How do you get a protein to hold on to a patch of surface that is mostly charge? That is the problem this site poses. It is helical, with arginines and glutamates crowded side by side and only a little grease between them. A binder has to answer positive and negative groups within a few steps of each other, and it still needs something to rest its own hydrophobic side chains against.

The target is a bacterial 2Fe-2S ferredoxin, one of a family of small electron carriers built around an iron-sulfur cluster. The binder is a nanobody. The structures and the outcomes I describe are all computed, none of them measured, so please hear every binding effect as a prediction drawn from a model.

The target sequence: MVGARRMTGRGAAAGALRRAGRMSQYERHVFVCDGKRCGRDGSEDVRDALKECVSRAGLKKRVRINRAGCLGQCGHGPMVVVYPEGVWYAGVDAAGGRRIGEEHLIGGRVVSALRYVAPPGDNKR
The starting nanobody: QVQLQESGGGLVQAGGSLRLSCAVSGITVSTSDMYWYRQAPGKQRELVAIIYDKGIIVYADSAKGRFTISRDNTKNTVYLQMDNLKPEDTAVYYCNAYYKKRYYWGQGTQVTVSS

Predicted structure:
């Protein structure tokens, strides 16, 4: 049983919240870039879609949607990052925000089509 | 005019099964994202299952392994098969659709699971 057993919350990092007690005030933190370029590219709509999804799904006490300033990846925005998994998403519009909320935050599956992979550190264009 | 009508709720013993139906008019289920939510007394509404227009299915943890969402495109109807029901599944179950950037809700159907 490969991916599903690891992705269903049994992984070491993601599973840190299961039995050992809480490592933070929320099960997940979602950071939405709100720097000038991300804002111009519609990051507020992305944040609103994520918040609406969390609210509709009854997750407000478990999942926190936060604004974050520049995430060092200018030109790839809007950016969304999900912790504790450490998954970065790029080019996210409102529909993408909804998919991330539903598939990742609720369903536990990374939205592969939006996943951002870049060298460590700053990645600007 | 978009309308969603749930049916199939009722009283069932723990361990039993129910199938909920959501009859939809005004939009096509096969080209819409369709949802089941539930709300127990005094609790926030929570997601149960999703079936996307492309057929991808998502379950909340509380539903995995026990509930199955499906649709019949010829009847324009979405189903929720609920097996191995537990008292904590007692709630009003709502059908919901996302279409043209708007959400549409049914009026709900009561499911009561007795121990």
């Amino acid at each position: 049983m490969v991916g599903a057993r690891r992705m269903t919350g049994r992984g070491a990092a993601a599973g840190a919240l299961r039995r050992a007690g809480r490592m933070s005030q929320y099960e997940r933190h979602v950071f939405v870039c709100d720097g000038k370029r991300c804002g111009r590219d519609g990051s507020e709509d992305v944040r609103d879609a994520l918040k609406e999804c969390v609210s509709r799904a009854g997750l407000k006490k478990r999942v926190r949607i936060n604004r974050a300033g520049c995430l060092g990846q200018c030109g790839h925005g809007p950016m969304v990052v999900v912790y504790p998994e450490g998954v970065w998403y790029a080019g996210v519009d409102a529909a993408g925000g909804r998919r991330i909320g539903e598939e990742h935050l609720i369903g536990g599956r990374v939205v592969s089509a939006l996943r951002y992979v870049a060298p460590p550190g700053d990645n600007k264009r | 005019q978009v309308q969603l009508q749930e049916s199939g709720g009722g009283l069932v013993q723990a361990g039993g099964s129910l199938r909920l139906s959501c009859a939809v008019s005004g939009i096509t289920v096969s080209t819409s994202d369709m949802y089941w939510y539930r709300q127990a007394p005094g609790k926030q509404r929570e997601l149960v299952a999703i079936i996307y227009d492309k057929g991808i299915i998502v379950y909340a943890d509380s539903a995995k392994g026990r509930f199955t969402i499906s649709r019949d495109n010829t009847k324009n109807t979405v189903y929720l098969q609920m097996d191995n029901l537990k008292p904590e599944d007692t709630a009003v179950y709502y059908c919901n659709a996302y279409y043209k950037k708007r959400y549409y809700w049914g009026q709900g159907t009561q499911v009561t699971v007795s121990s």

I number residues sequentially along each chain, so these are not the standard antibody numbers. On the target, the helices offer Arg56, Arg98, Arg99, Glu102, Glu103, Ile106 and Gly107, and loops add Arg62 and Arg109.

In the starting model, binder Asp33 and Tyr35 in CDR1 meet target Arg98, and Tyr35 also reaches Glu102. In CDR2, Ile50 and Tyr52 sit on Glu102, with Val58 beside Glu103. In CDR3, Tyr98 lies on Arg98 and Tyr103 reaches Arg56, which framework Tyr37 also holds. This is our first parent, the design each new one is compared with.

The first design carries two swaps, Asp33→Ser + Ile50→Val. In the parent, Asp33 makes a salt bridge with target Arg98, and Ile50 rests against target Glu102. Taken on its own, this double variant may well bind the target less tightly than the parent. The model gives neither new residue a placement we can trust. Serine has no charge to offer an arginine, and valine is a little smaller than isoleucine, so either could plausibly contribute; the pair can't tell us which. The parent stays.

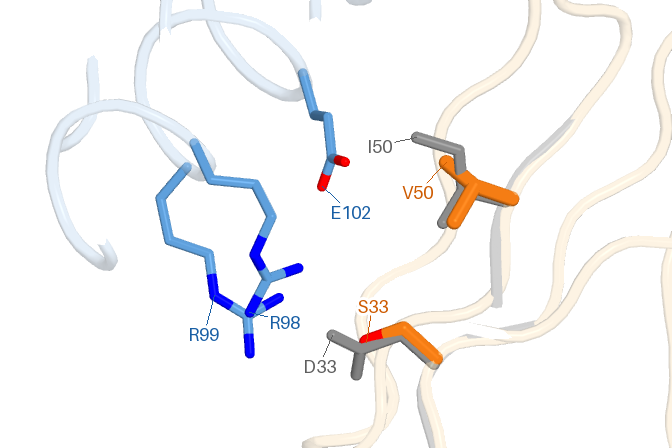
Asp33→Ser + Ile50→Val laid onto the earlier design's pose, near target Arg98, Arg99 and Glu102, with old side chains gray, new ones orange and target residues blue. Here and below, any dashes link polar atoms that lie close in one sampled model; a bond that most other predictions lack is treated as absent in the text.

Next comes Tyr59→Ala, at the end of CDR2. The parent's tyrosine only grazes target Ile106 and Gly107. The binder is changed by this swap, and what follows for binding, as predicted, is no net effect. Alanine keeps the same faint contact. Probably the large ring was doing little there, so little is lost with it. The parent is unchanged.

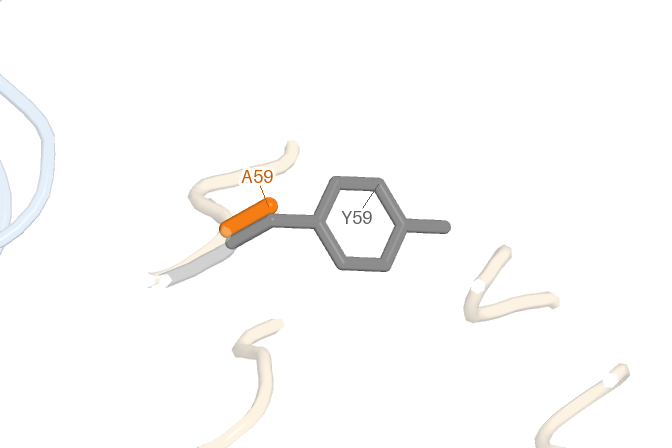
Tyr59→Ala in CDR2, with no target residue close enough to be drawn.

Now CDR3, and Tyr98→Lys. The parent's tyrosine lies against target Arg98. When this swap is applied, contact with the target should weaken. The model can't place the lysine with any confidence. The likely reason is the lost aromatic ring, a broad, flat surface that suits an arginine side chain and that lysine can't supply. We keep the parent.

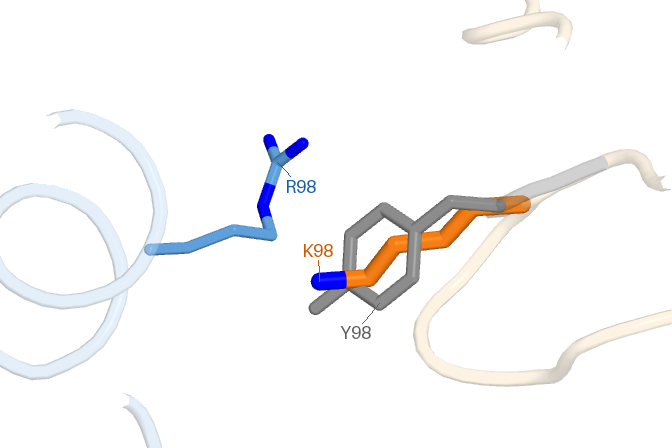
Tyr98→Lys in CDR3, beside target Arg98.

The next design stays in CDR3 with Tyr103→Ser. This tyrosine both hydrogen-bonds to target Arg56 and rests against it. If the swap is introduced into the binder, binding to the target is predicted to improve. That is a surprise on paper, because the serine makes no lasting contact, and the model also loses the salt bridge from binder Asp33 to target Arg98. One thing is gained: a backbone-to-backbone hydrogen bond between binder Leu47 and Arg56. That hardly seems enough to account for the result, so I leave the cause open. Ser103 is carried forward in the new parent.

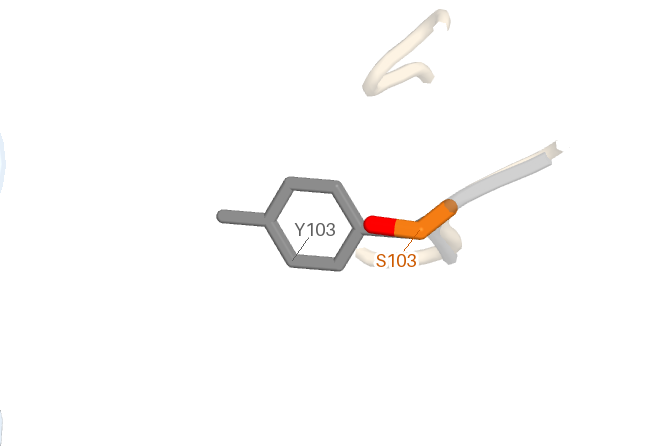
Tyr103→Ser, with the old binder laid onto the new pose and no target residue close enough to be drawn.

On that parent we get a CDR2 pair, Ile50→Pro + Tyr59→Asn. Ile50 sits against target Glu102, while Tyr59 just brushes Ile106. Taken on its own, this variant may well bind the target far less tightly than the parent. Neither new residue gets a dependable position in the model. Since Tyr59 already tolerated alanine, suspicion falls on proline, which is rigid and lacks isoleucine's longer hydrophobic side chain. But asparagine isn't alanine, so that stays a suspicion. The parent holds.

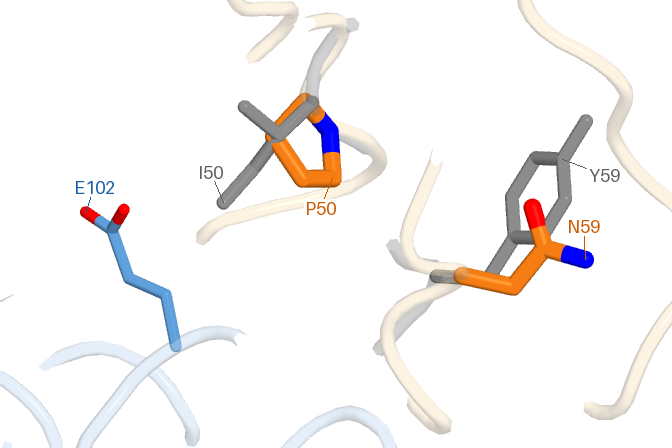
Ile50→Pro + Tyr59→Asn laid onto the earlier design's pose, near target Glu102.

The next pair is Ser32→Ala in CDR1 + Ile57→Arg in CDR2. Ser32 has no steady contact with the target. Ile57 gives a hydrogen bond from its backbone to target Arg109. The binder is changed by both swaps, and what follows for binding, by the model's account, is enhancement. Yet the contacts don't say why: Ala32 still touches nothing steadily, and Arg57 is only marginally in reach of Arg109, a residue of like charge. Nor can we divide the credit between the two. Both swaps go into the new parent.

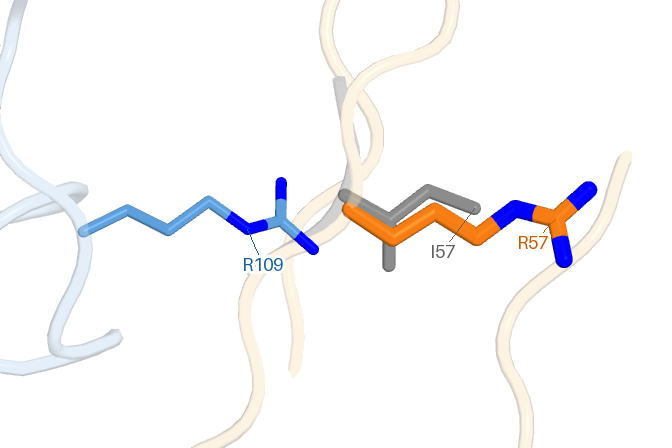
Ile57→Arg in CDR2, near target Arg109.

Back to the center of the site, with Tyr35→Leu + Ile50→Val. Tyr35 hydrogen-bonds to target Arg98 and Glu102 and also rests on Glu102, where Ile50 joins it. When these swaps are applied together, contact with the target should weaken severely. The model has no reliable position for either replacement. Leucine has no hydroxyl, so it can't make the tyrosine's hydrogen bonds, and that is a fair guess at part of the loss. How much belongs to valine we can't say. The parent remains.

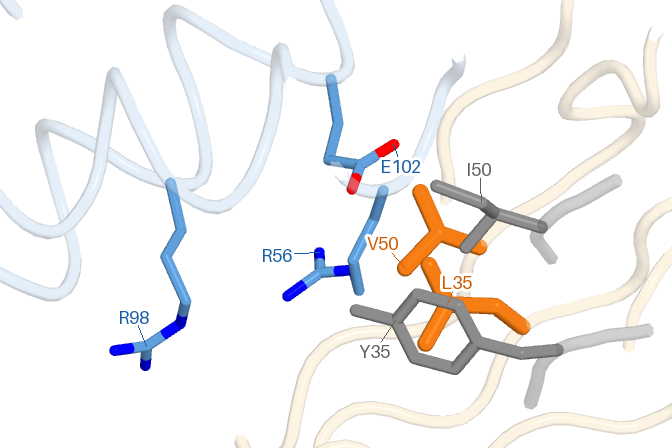
Tyr35→Leu + Ile50→Val, near target Arg56, Arg98 and Glu102.

Here is a very small change, Tyr52→Phe in CDR2. The parent's Tyr52 lies against target Arg99, Glu102 and Glu103, and it hydrogen-bonds to Glu102. Phenylalanine keeps the ring and drops only the hydroxyl. If this swap is introduced into the binder, binding to the target is predicted to weaken greatly. The phenylalanine can't be placed with confidence. Because so little else changes, the missing hydroxyl, and with it the hydrogen bond to Glu102, is the natural suspect. The parent is kept.

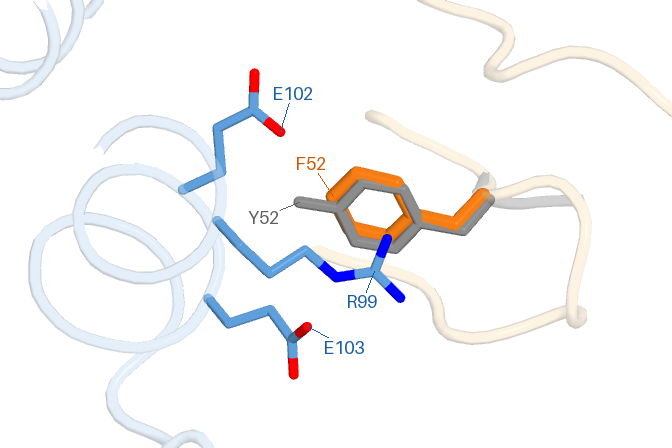
Tyr52→Phe laid onto the earlier design's pose, near target Arg99, Glu102 and Glu103.

The following design changes both of those tyrosines, Tyr35→Gly + Tyr52→Ser. Between them they cover target Arg98, Arg99, Glu102 and Glu103. Taken on its own, the double variant may well bind the target far less tightly than the parent. No trustworthy position emerges for the glycine or the serine. Two aromatic rings disappear at once, which probably strips away much of the contact surface, though the pair doesn't tell us how the loss is shared. The parent stands.

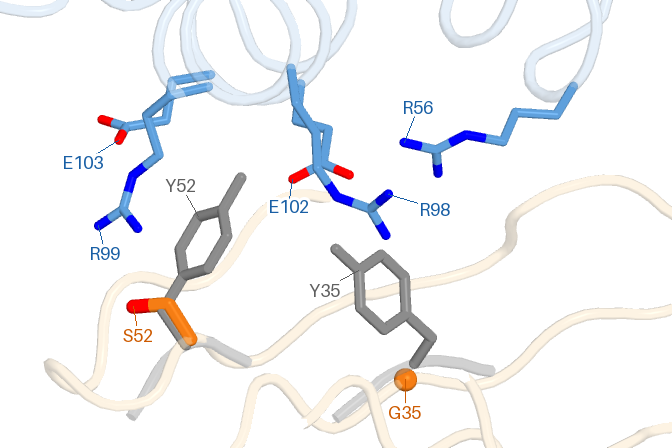
Tyr35→Gly + Tyr52→Ser laid onto the earlier design's pose, near target Arg56, Arg98, Arg99, Glu102 and Glu103.

Now Lys54→Glu, also in CDR2. The parent's lysine makes no steady contact with the target. The binder is changed by this one swap, and the predicted consequence for binding is enhancement. Glu54 forms a salt bridge with target Arg99, and the salt bridge between binder Asp33 and target Arg98 returns to the model. The inference is simple: a negative side chain suits an arginine-rich neighborhood better than a positive one. Glu54 is carried forward, and we have a new parent.

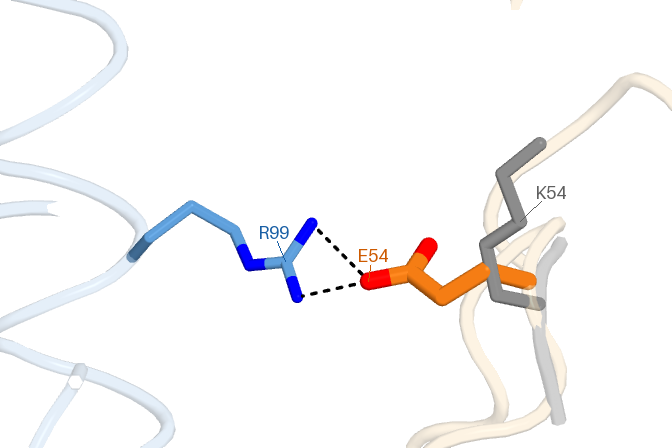
Lys54→Glu in CDR2, near target Arg99.

On this parent, Tyr52 comes up again, as Tyr52→Leu. The tyrosine now lies against target Arg99 and Glu103 and still hydrogen-bonds to Glu102. When this swap is applied, contact with the target should weaken markedly. The leucine's placement is uncertain. Leucine is greasy but has no hydroxyl, so like phenylalanine it can't make the side-chain hydrogen bond to Glu102. The parent doesn't change.

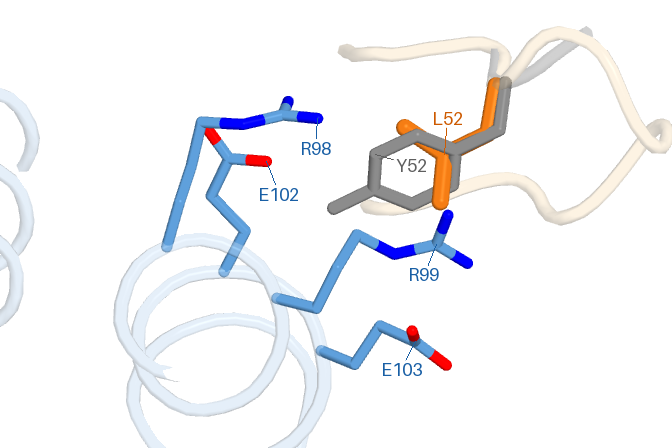
Tyr52→Leu laid onto the earlier design's pose, near target Arg98, Arg99, Glu102 and Glu103.

Next, Tyr98→Asp in CDR3. The tyrosine still lies on target Arg98, and on paper aspartate offers that arginine an opposite charge. If the swap is introduced into the binder, binding to the target is predicted to weaken greatly. The model finds no secure position for the aspartate. Lysine and aspartate carry opposite charges, and both lose ground here; what they share is the missing aromatic ring, which is the likelier explanation. We stay with the parent.

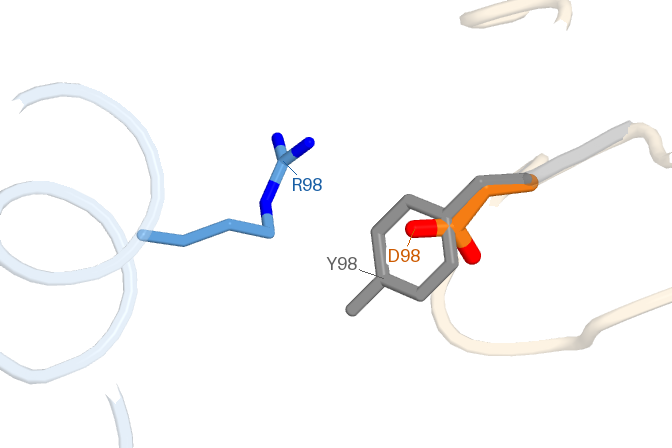
Tyr98→Asp laid onto the earlier design's pose, beside target Arg98.

Then Ile50→His, a single swap at a position we have so far seen only in pairs. Ile50 rests against target Glu102. Taken alone, the Ile50→His variant may well bind the target far less tightly than the parent. The histidine has no settled place in the model. It is a polar ring where there was a purely hydrophobic chain, and that mismatch is the plausible cause. The parent is retained.

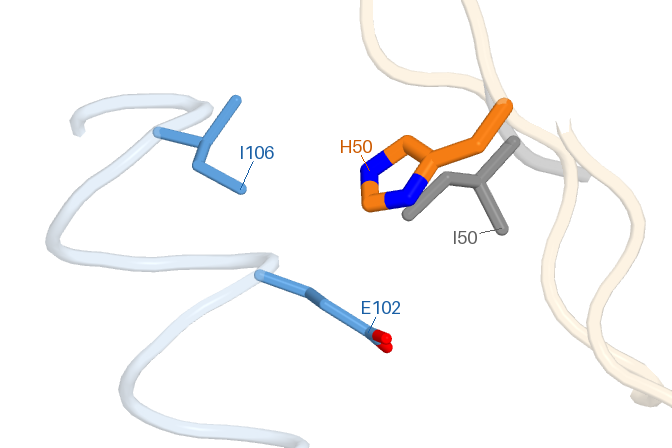
Ile50→His in CDR2, near target Glu102 and Ile106.

Val58→Ala trims another hydrophobic residue of CDR2. In this parent, Val58 touches target Glu102, Glu103 and Ile106. The binder is changed by this swap, and what follows for binding, as computed, is severe impairment. Alanine's position can't be relied on. It is hydrophobic too, but smaller, so it probably covers less of that surface. The parent survives.

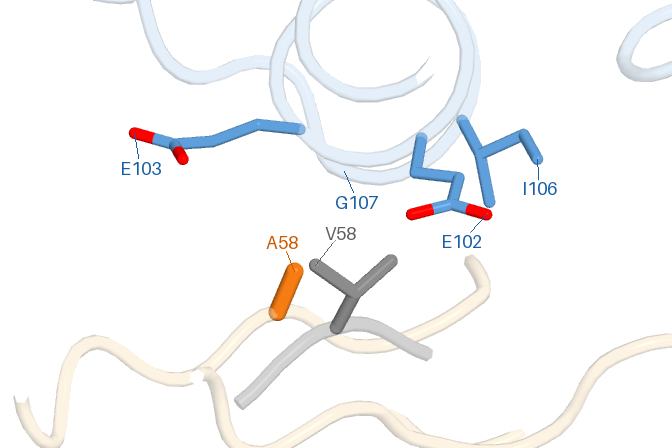
Val58→Ala in CDR2, near target Glu102, Glu103, Ile106 and Gly107.

Ile50 returns, this time as Ile50→Leu. The isoleucine's contact is with target Glu102. When the swap is applied, contact with the target should persist at about the same strength. Leucine rests on Glu102 as isoleucine did, though the model drops the salt bridge between binder Asp33 and target Arg98. The two side chains are equal in size and both hydrophobic, which likely explains the tolerance. With no predicted gain, the parent keeps isoleucine.

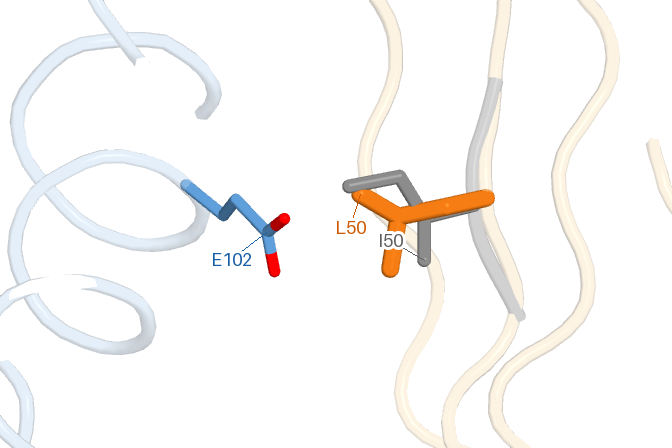
Ile50→Leu in CDR2, near target Glu102.

Now a pair of tryptophans, Tyr35→Trp + Arg57→Trp. Tyr35 hydrogen-bonds to target Arg98 and Glu102 and rests on Glu102; Arg57 has only a slight contact with Arg109. If both swaps are introduced into the binder, binding to the target is predicted to weaken greatly. Neither tryptophan is placed convincingly. At position 35, tryptophan is aromatic but bulkier and lacks tyrosine's hydroxyl, a possible reason, though the change at 57 may contribute. The parent holds.

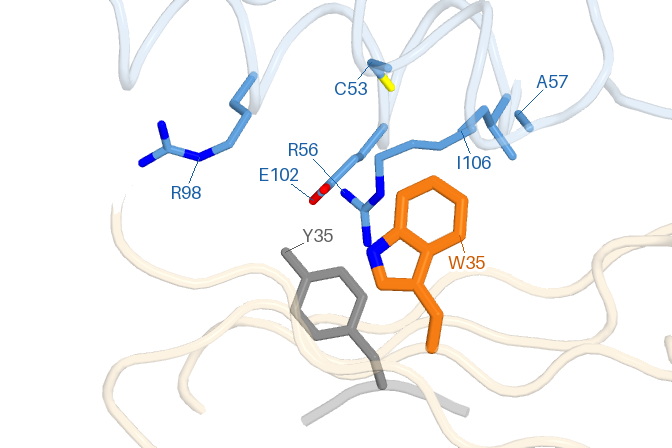
Tyr35→Trp in CDR1, near target Cys53, Arg56, Ala57, Arg98, Glu102 and Ile106.

And then Tyr35→Phe + Tyr52→Leu. The two tyrosines make the same contacts with Arg98, Arg99, Glu102 and Glu103 as before. Taken on its own, this variant may well bind the target far less tightly than the parent. The model is unsure of both new residues. Tyr52→Leu had a large predicted cost by itself, so it could account for much of this, and what phenylalanine does at position 35 stays hidden. The parent is unchanged.

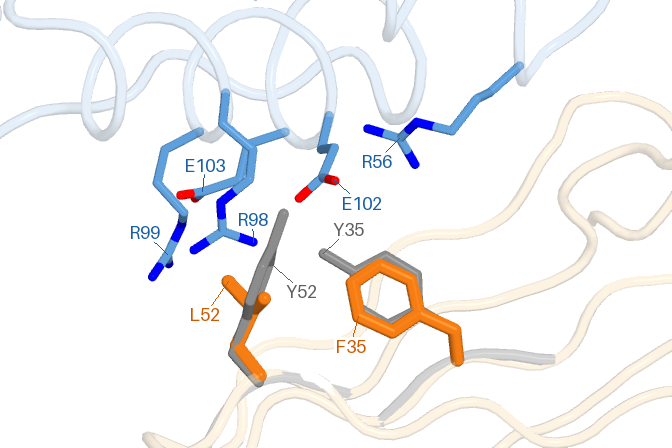
Tyr35→Phe + Tyr52→Leu laid onto the earlier design's pose, near target Arg56, Arg98, Arg99, Glu102 and Glu103.

That leaves the parent from Lys54→Glu as the overall best. It carries Ser32→Ala, Ile57→Arg, Tyr103→Ser and Lys54→Glu, and it is predicted to bind far better than the start, through an interface modelled with moderate confidence.

The final nanobody: QVQLQESGGGLVQAGGSLRLSCAVSGITVSTADMYWYRQAPGKQRELVAIIYDEGIRVYADSAKGRFTISRDNTKNTVYLQMDNLKPEDTAVYYCNAYYKKRSYWGQGTQVTVSS

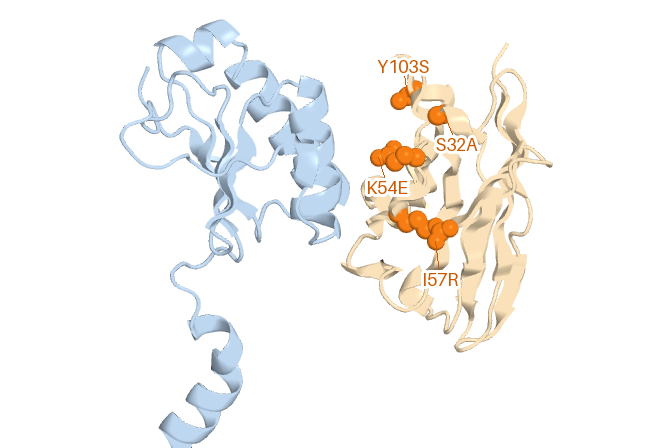
The whole final complex, target pale blue and binder pale orange, with the side chains that differ from the start as orange spheres.

So what does this target want from a binder? The predictions favor tyrosine at 52, hydroxyl included, reaching target Glu102; phenylalanine and leucine each cost a great deal there. They favor tyrosine at 98 against target Arg98, where neither charge replaces the ring. Position 50 wants a hydrophobic side chain of isoleucine's or leucine's size, not histidine, and probably not proline. Position 58 wants valine rather than the smaller alanine.

Tyrosine at 35 looks important, since every design that changes it is predicted to do much worse, but it never changes alone, so hold that one loosely. Asp33 is similar: its salt bridge to Arg98 makes chemical sense, yet it comes and goes in the models without binding following it.

At the edge, a negative residue at 54 is favored, facing target Arg99. Position 59 can shrink to alanine without a predicted penalty, and serine at 103 is favored for reasons the contacts don't reveal. What to avoid, then, is stripping the hydroxyl from Tyr52, giving up the ring at 98, or putting polar or undersized residues where CDR2 needs grease. On a surface this charged, the predictions favor a well-placed acid at the rim, with tyrosines and snug hydrophobic side chains at the center.